The target is a DUF1491 family protein from Alphaproteobacteria. The site is a stretch of its beta strands and the loop that connects them, offering a binder both nonpolar side chains and exposed backbone.

Target sequence: MRLKTEIWVQALILRASHGGAMAMVFNRGDKDAGGCLVRVNTLDGSSSLFSPIFGPEGERIWQERVESGTDNQTIDGLIEKDLRIDPDLWVVEIEDRQGRHFLEETVKKFR

The binder is a 119-residue nanobody, with loops CDR1, CDR2 and CDR3 on a supporting framework.

Starting sequence: QWQLVESGGGLVQAGGSLRLSCTASGFKRGNNGTGWYRQTAGNEREWVAFIDIFGLLLYADSVKGRFTISRDNAKNTVYLQMNSLKPEDTAVYYCATQRLSRGRLTFYWGQGTPVTVSS

Here is the predicted structure of the unmutated complex.
Amino acid sequence: MRLKTEIWVQALILRASHGGAMAMVFNRGDKDAGGCLVRVNTLDGSSSLFSPIFGPEGERIWQERVESGTDNQTIDGLIEKDLRIDPDLWVVEIEDRQGRHFLEETVKKFR
Amino acid sequence: QWQLVESGGGLVQAGGSLRLSCTASGFKRGNNGTGWYRQTAGNEREWVAFIDIFGLLLYADSVKGRFTISRDNAKNTVYLQMNSLKPEDTAVYYCATQRLSRGRLTFYWGQGTPVTVSS
Repeated sequence: MRLKTEIWVQALILRASHGGAMAMVFNRGDKDAGGCLVRVNTLDGSSSLFSPIFGPEGERIWQERVESGTDNQTIDGLIEKDLRIDPDLWVVEIEDRQGRHFLEETVKKFR
Repeated sequence: QWQLVESGGGLVQAGGSLRLSCTASGFKRGNNGTGWYRQTAGNEREWVAFIDIFGLLLYADSVKGRFTISRDNAKNTVYLQMNSLKPEDTAVYYCATQRLSRGRLTFYWGQGTPVTVSS
């Protein structure tokens, strides 16, 4: 059973803080069952974006949505589009120059 | 109301090929994750090939290089091309499509299509 989304988001933010990154909720979604987008802002005008997908056995996998070094304007557009489709999404932004996402589940690179 | 219908199974000699089809009716599959699974008697169902919501293709190690999953959204259909078939590929093959609605992941399963590979 997955944690309620609000609890999971709080845990992610605490993990990032422990790692020396800053993390914040950019958009608050449904507290129990909302999906979550994770943005990692590398503070050089670029970000990564991670979306949850579900593998063949139902396991949550985080898909990197764009190449490394993708500009923030492109990322902003993707987030806005996803929120129009599903307003229950959470968006968490992590600020980290090393580009760490602090996710503990499988993460697949863009390619 | 809704259903997934598999077809294309049958009897084939080792080294042969089959193409399975899975057509959805009563709902649009769209880009939802869809895969093929197989089951032999007395064993758990195992995944074989999967296409995720972003179009990334995944294969079990036992079928890599021999099986190809594809989809045709206009026909609401997903295919499994099975080449170089081996007797151990003998199983009932099921398709399943994921749906995520209000945070719940649900698998919609077909009824299965038997495949027998003889030596």

Numbering runs sequentially along each chain and follows no antibody scheme. All structures and binding effects here come from computation rather than measurement. Each mutant is built on and compared with the current lead, initially the starting sequence, and mutations always refer to the binder.

Q: What does Q98->F do in CDR3?

A: It is expected to reduce affinity greatly. Binder Q98 hydrogen-bonds to the backbone of target F54 and G55 and rests against that F54. Phenylalanine cannot make those bonds, which may be why the mutant has no reliable modelled pose.

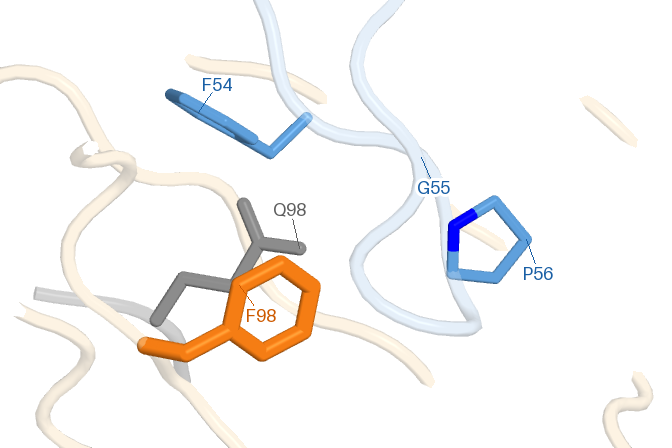
Q98->F overlaid on the lead's pose near target F54, G55 and P56, with the old side chain gray, the new one orange and target residues blue. Throughout, dashed lines are the polar contacts of just the one model drawn; the text follows the consensus of the predictions, so the two can differ.

Q: How does R102->L, further along CDR3, fare?

A: This mutation is expected to reduce affinity. The arginine only grazes target A33, yet with leucine the binder cannot be placed with confidence. So faint a contact does not explain the loss.

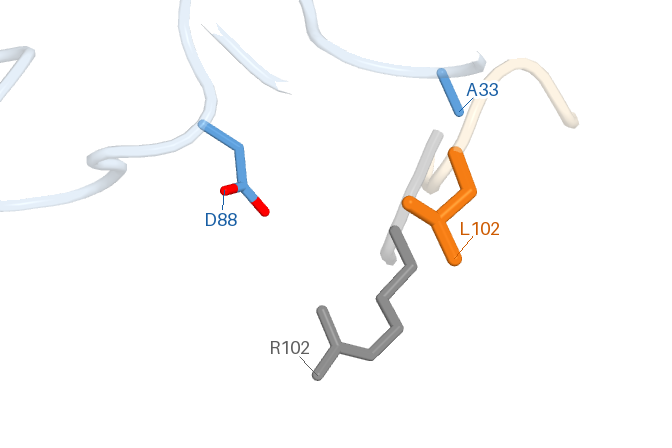
R102->L overlaid on the lead's pose, with target A33 and D88.

Q: What about I53->M in CDR2?

A: Predicted affinity stays about the same. Both side chains lie against the target's own I53, so either nonpolar shape seems adequate. The lead keeps isoleucine.

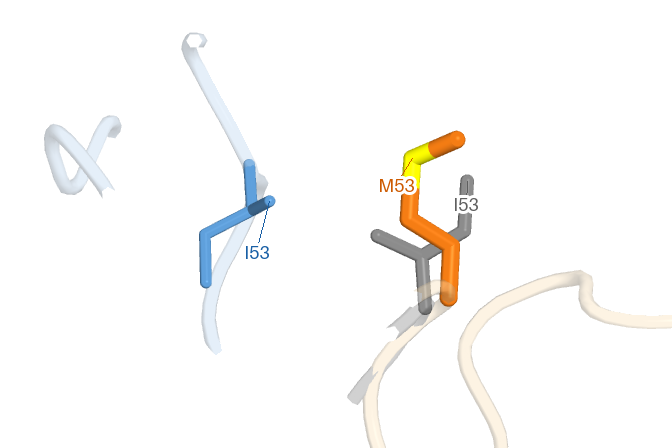
I53->M beside target I53.

Q: What happens with L105->P in CDR3?

A: Little change in affinity is expected. Leucine touches target F54 and G58, while proline keeps only F54. Binder R104 also picks up target A33, which may compensate.

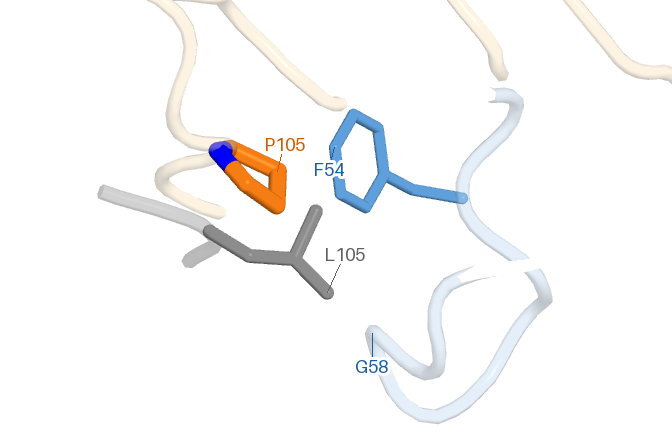
L105->P with target F54 and G58.

Q: How does Q98->Y compare with the current lead?

A: It is expected to reduce affinity, and no dependable pose emerges. Tyrosine can hydrogen-bond, but its hydroxyl sits at the end of a rigid ring and probably cannot meet the target backbone as glutamine's amide does.

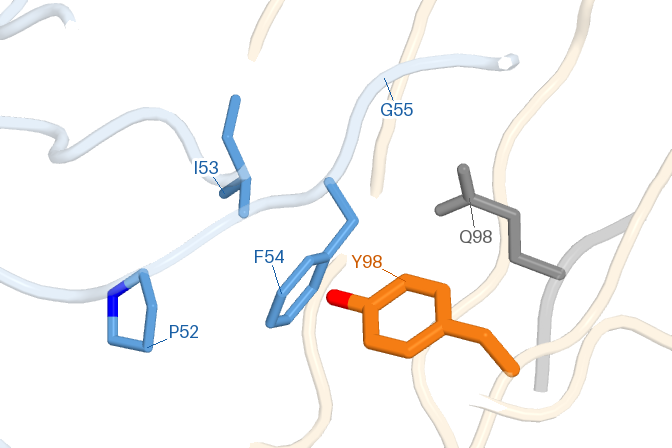
Q98->Y with target P52, I53, F54 and G55.

Q: What follows from F54->Q in CDR2?

A: Affinity is predicted to hold roughly level. The binder's ring lies against target S51, I53, Q63 and R65, whereas glutamine finds no lasting partner. Binder I53 also loses its contact, and binder Q98 lets go of target F54. In possible compensation, binder N32 bonds to the backbone of target F54, and binder F107 reaches target E57.

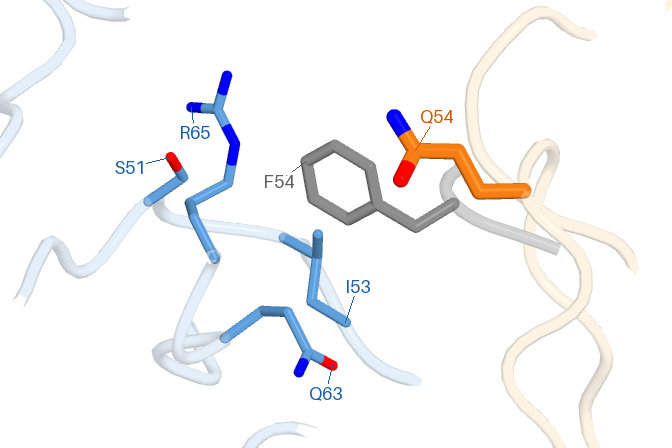
F54->Q with target S51, I53, Q63 and R65.

Q: And F107->L in CDR3?

A: The mutant is expected to have reduced affinity. Phenylalanine covers target P56 and G58, and with leucine the pose becomes uncertain. A flat ring may suit this proline and glycine surface better than a branched side chain.

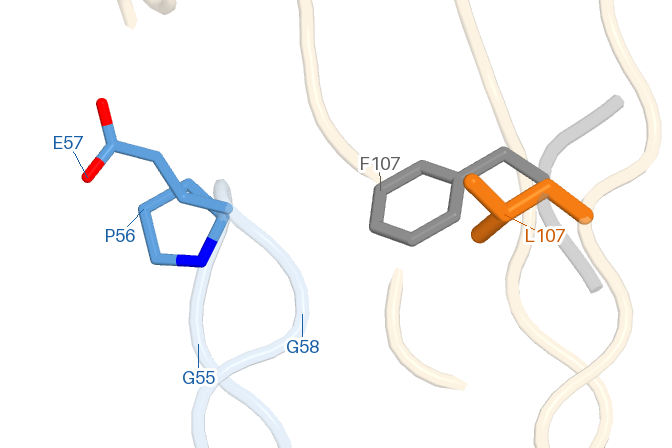
F107->L with target G55, P56, E57 and G58.

Q: What is the effect of R29->V in CDR1?

A: It is expected to enhance affinity, and this mutant becomes the current lead. Neither residue holds a contact with the target. Elsewhere, binder I53 leaves target I53 and binder F107 leaves target P56 and G58, so the contacts do not account for the gain.

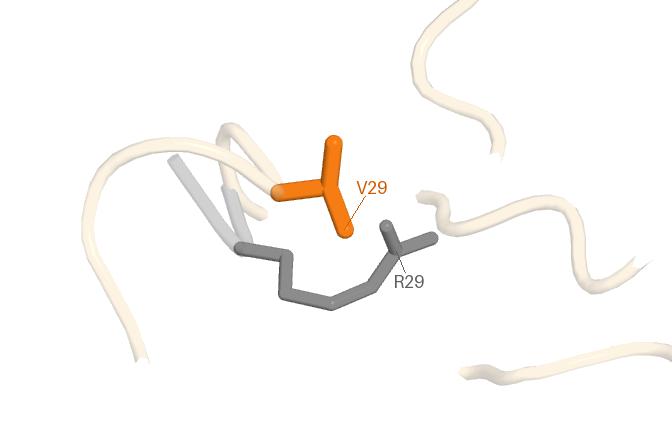
R29->V, with no target residue close enough to draw.

Q: What does F54->Y do in CDR2?

A: This mutation is expected to enhance affinity and joins V29 in the lead. In the previous lead, phenylalanine touches target S51, I53 and R65. Tyrosine keeps these and also reaches target Q63. A ring with a polar tip plausibly suits this mix of polar and nonpolar neighbors.

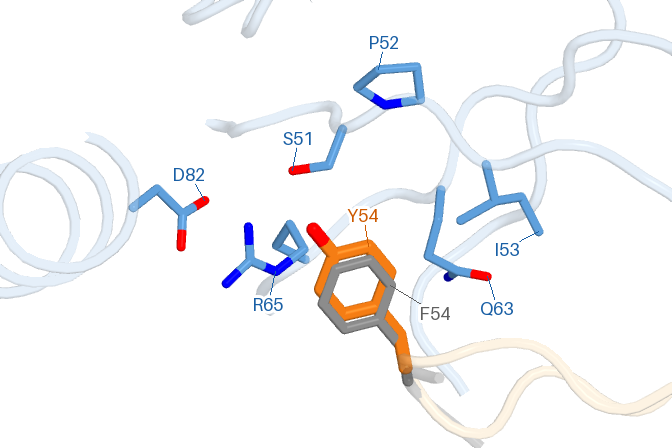
F54->Y with target S51, I53, Q63 and R65 among the surrounding residues.

Q: How does Q98->L turn out?

A: It is expected to reduce affinity. Leucine still sits against target F54 but gives up the hydrogen bonds to the backbone of target F54 and G55. This suggests that packing alone cannot replace the amide.

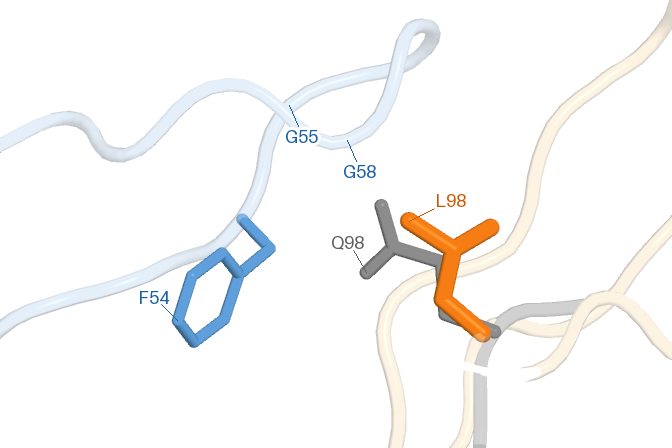
Q98->L with target F54, G55 and G58.

Q: What about L56->I in CDR2?

A: The swap is expected to reduce affinity sharply. Leucine leans on target K108, while isoleucine meets target Q63 instead. The two are the same size, so the likely cause is shape, since isoleucine branches closer to the backbone.

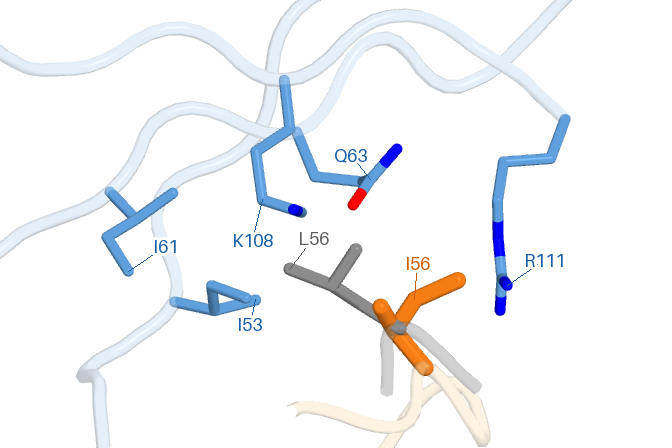
L56->I with target I53, I61, Q63, K108 and R111.

Q: What comes of L105->Y in CDR3?

A: A large reduction in affinity is expected. Tyrosine keeps the contact with target G58 and adds a hydrogen bond to its backbone, but loses target F54. Proline retains F54 at no evident cost, so that ring may be the more valuable partner.

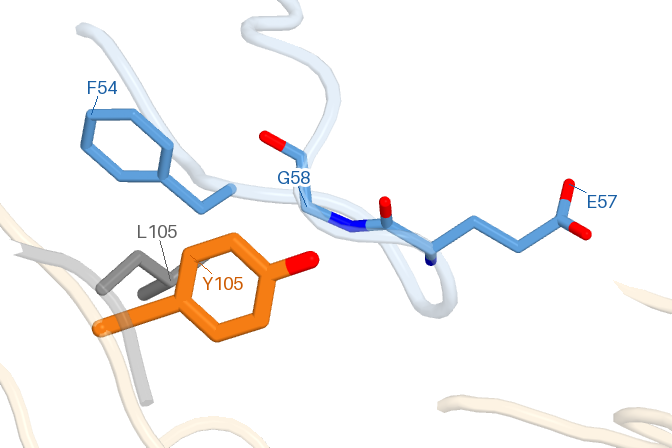
L105->Y with target F54, E57 and G58.

Q: How does D52->S in CDR2 fare?

A: It is expected to enhance affinity and is carried forward with V29 and Y54. Serine stays against target I53 and adds a hydrogen bond to target Q63. That glutamine also gains a backbone hydrogen bond with binder Y54 and packing from binder L56. A small, neutral residue seems to let CDR2 settle around it.

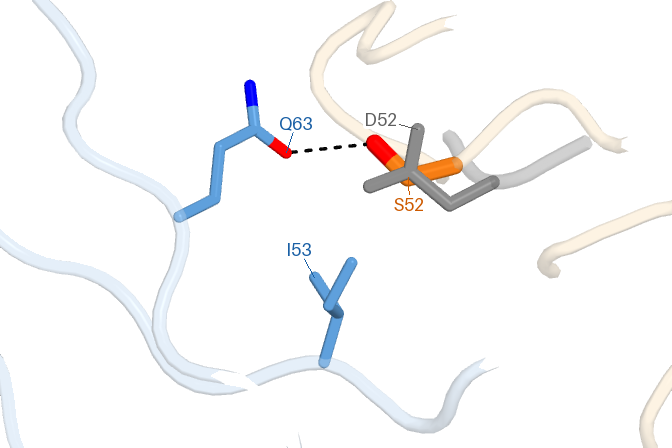
D52->S with target I53 and Q63.

Q: What happens with L100->V in CDR3?

A: Expected affinity is essentially unchanged. Valine is shorter than leucine but still offers a nonpolar surface to target F54. The lead keeps leucine.

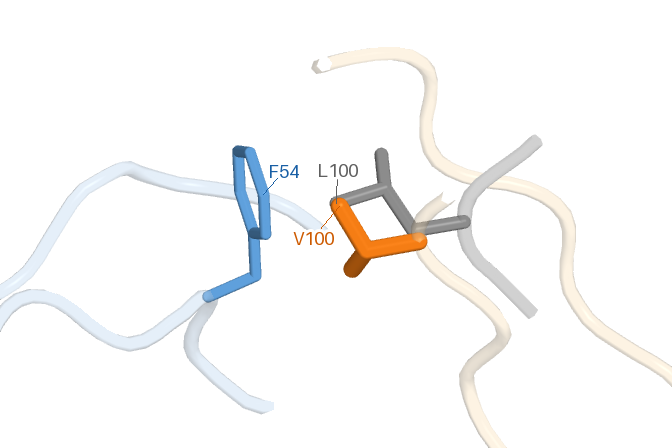
L100->V beside target F54.

Q: What does L56->I do now that binder S52 is in place?

A: Again it is expected to reduce affinity greatly. Leucine now touches target Q63 and K108, and isoleucine keeps only Q63. The hydrogen bonds from binder S52 and Y54 to that glutamine also disappear. Losing target K108 is common to both backgrounds, which suggests that leucine's reach matters.

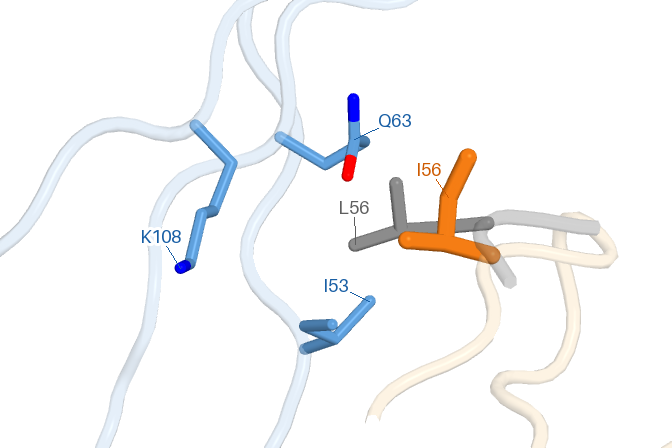
L56->I with target I53, Q63 and K108.

Q: And G103->R in CDR3?

A: No real shift in affinity is predicted. Glycine has no stable contact, and arginine reaches target A33. This peripheral touch apparently adds little, and glycine stays.

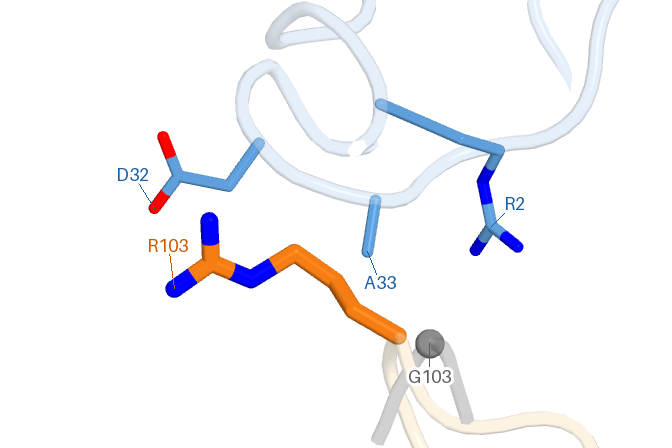
G103->R with target R2, D32 and A33.

Q: What is the effect of L58->N in CDR2?

A: It is expected to reduce affinity by a wide margin. Leucine rests on target K108, probably along the lysine's nonpolar stem, while the polar asparagine merely brushes target P56. Binder S52 also loses target I53, and binder S52 and Y54 lose their bonds to target Q63. Binder L58 may therefore help position the whole loop.

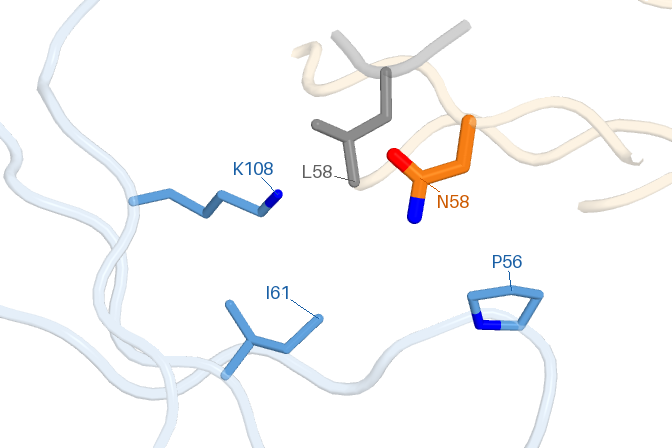
L58->N with target P56, I61 and K108.

Q: How does L100->G compare with the current lead?

A: Modelled affinity is about equal, and the lead is unchanged. Removing the side chain ends its contact with target F54. Together with the valine mutant, this implies that the contact contributes little.

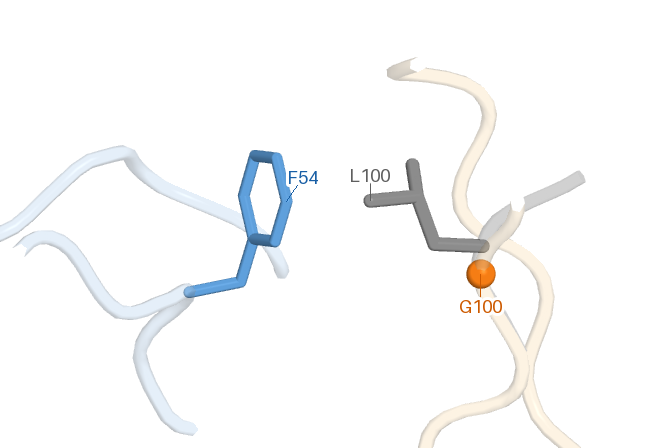
L100->G beside target F54.

Q: What does F107->R do?

A: It is expected to leave affinity much as it is, so phenylalanine stays. In the current lead the ring again lies on target P56 and G58. Arginine trades that packing for a hydrogen bond to the backbone of target P56, a possible compensation that leucine cannot offer.

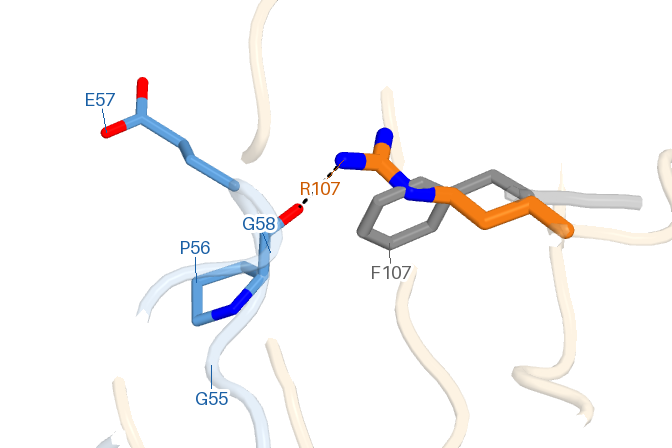
F107->R with target G55, P56, E57 and G58.

The best design of the series is R29->V/D52->S/F54->Y. It is expected to have greatly enhanced affinity over the start, and its interface is modelled with confidence.

Final sequence: QWQLVESGGGLVQAGGSLRLSCTASGFKVGNNGTGWYRQTAGNEREWVAFISIYGLLLYADSVKGRFTISRDNAKNTVYLQMNSLKPEDTAVYYCATQRLSRGRLTFYWGQGTPVTVSS

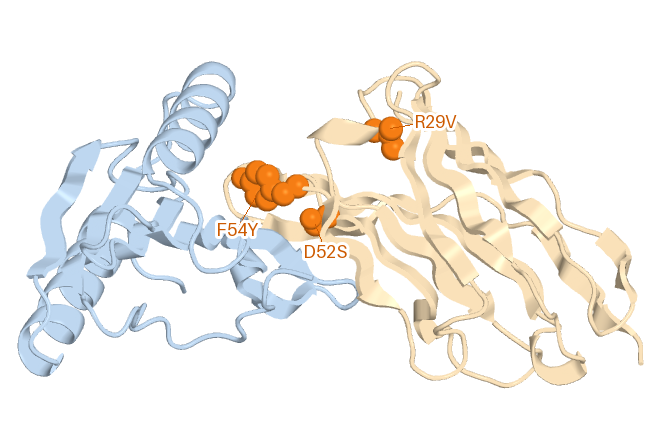
The whole final complex, with the target pale blue, the binder pale orange and the side chains that differ from the start as orange spheres.

The predictions favor a binder that holds both the target's loop and the strands beside it. At the loop, binder Y37, W47 and F50 gather around target P56, with Y37 bonding to its backbone, though no mutant tests them. Binder Q98 supplies an amide for the backbone of target F54 and G55. Binder position 105 seems to need a compact nonpolar residue touching target F54, and 107 accepts phenylalanine for packing or arginine for hydrogen bonding.

Along the strands, the predictions favor a small, neutral hydrogen-bonding residue at binder position 52 and tyrosine at 54, both engaging target Q63, with leucines at 56 and 58 against target K108. Valine is preferred to arginine at binder position 29, for reasons the contacts leave open, while 53, 100 and 103 tolerate the changes tried. To preserve predicted affinity, avoid aromatic residues or leucine at binder position 98, isoleucine at 56, asparagine at 58, tyrosine at 105, and leucine at 102 or 107.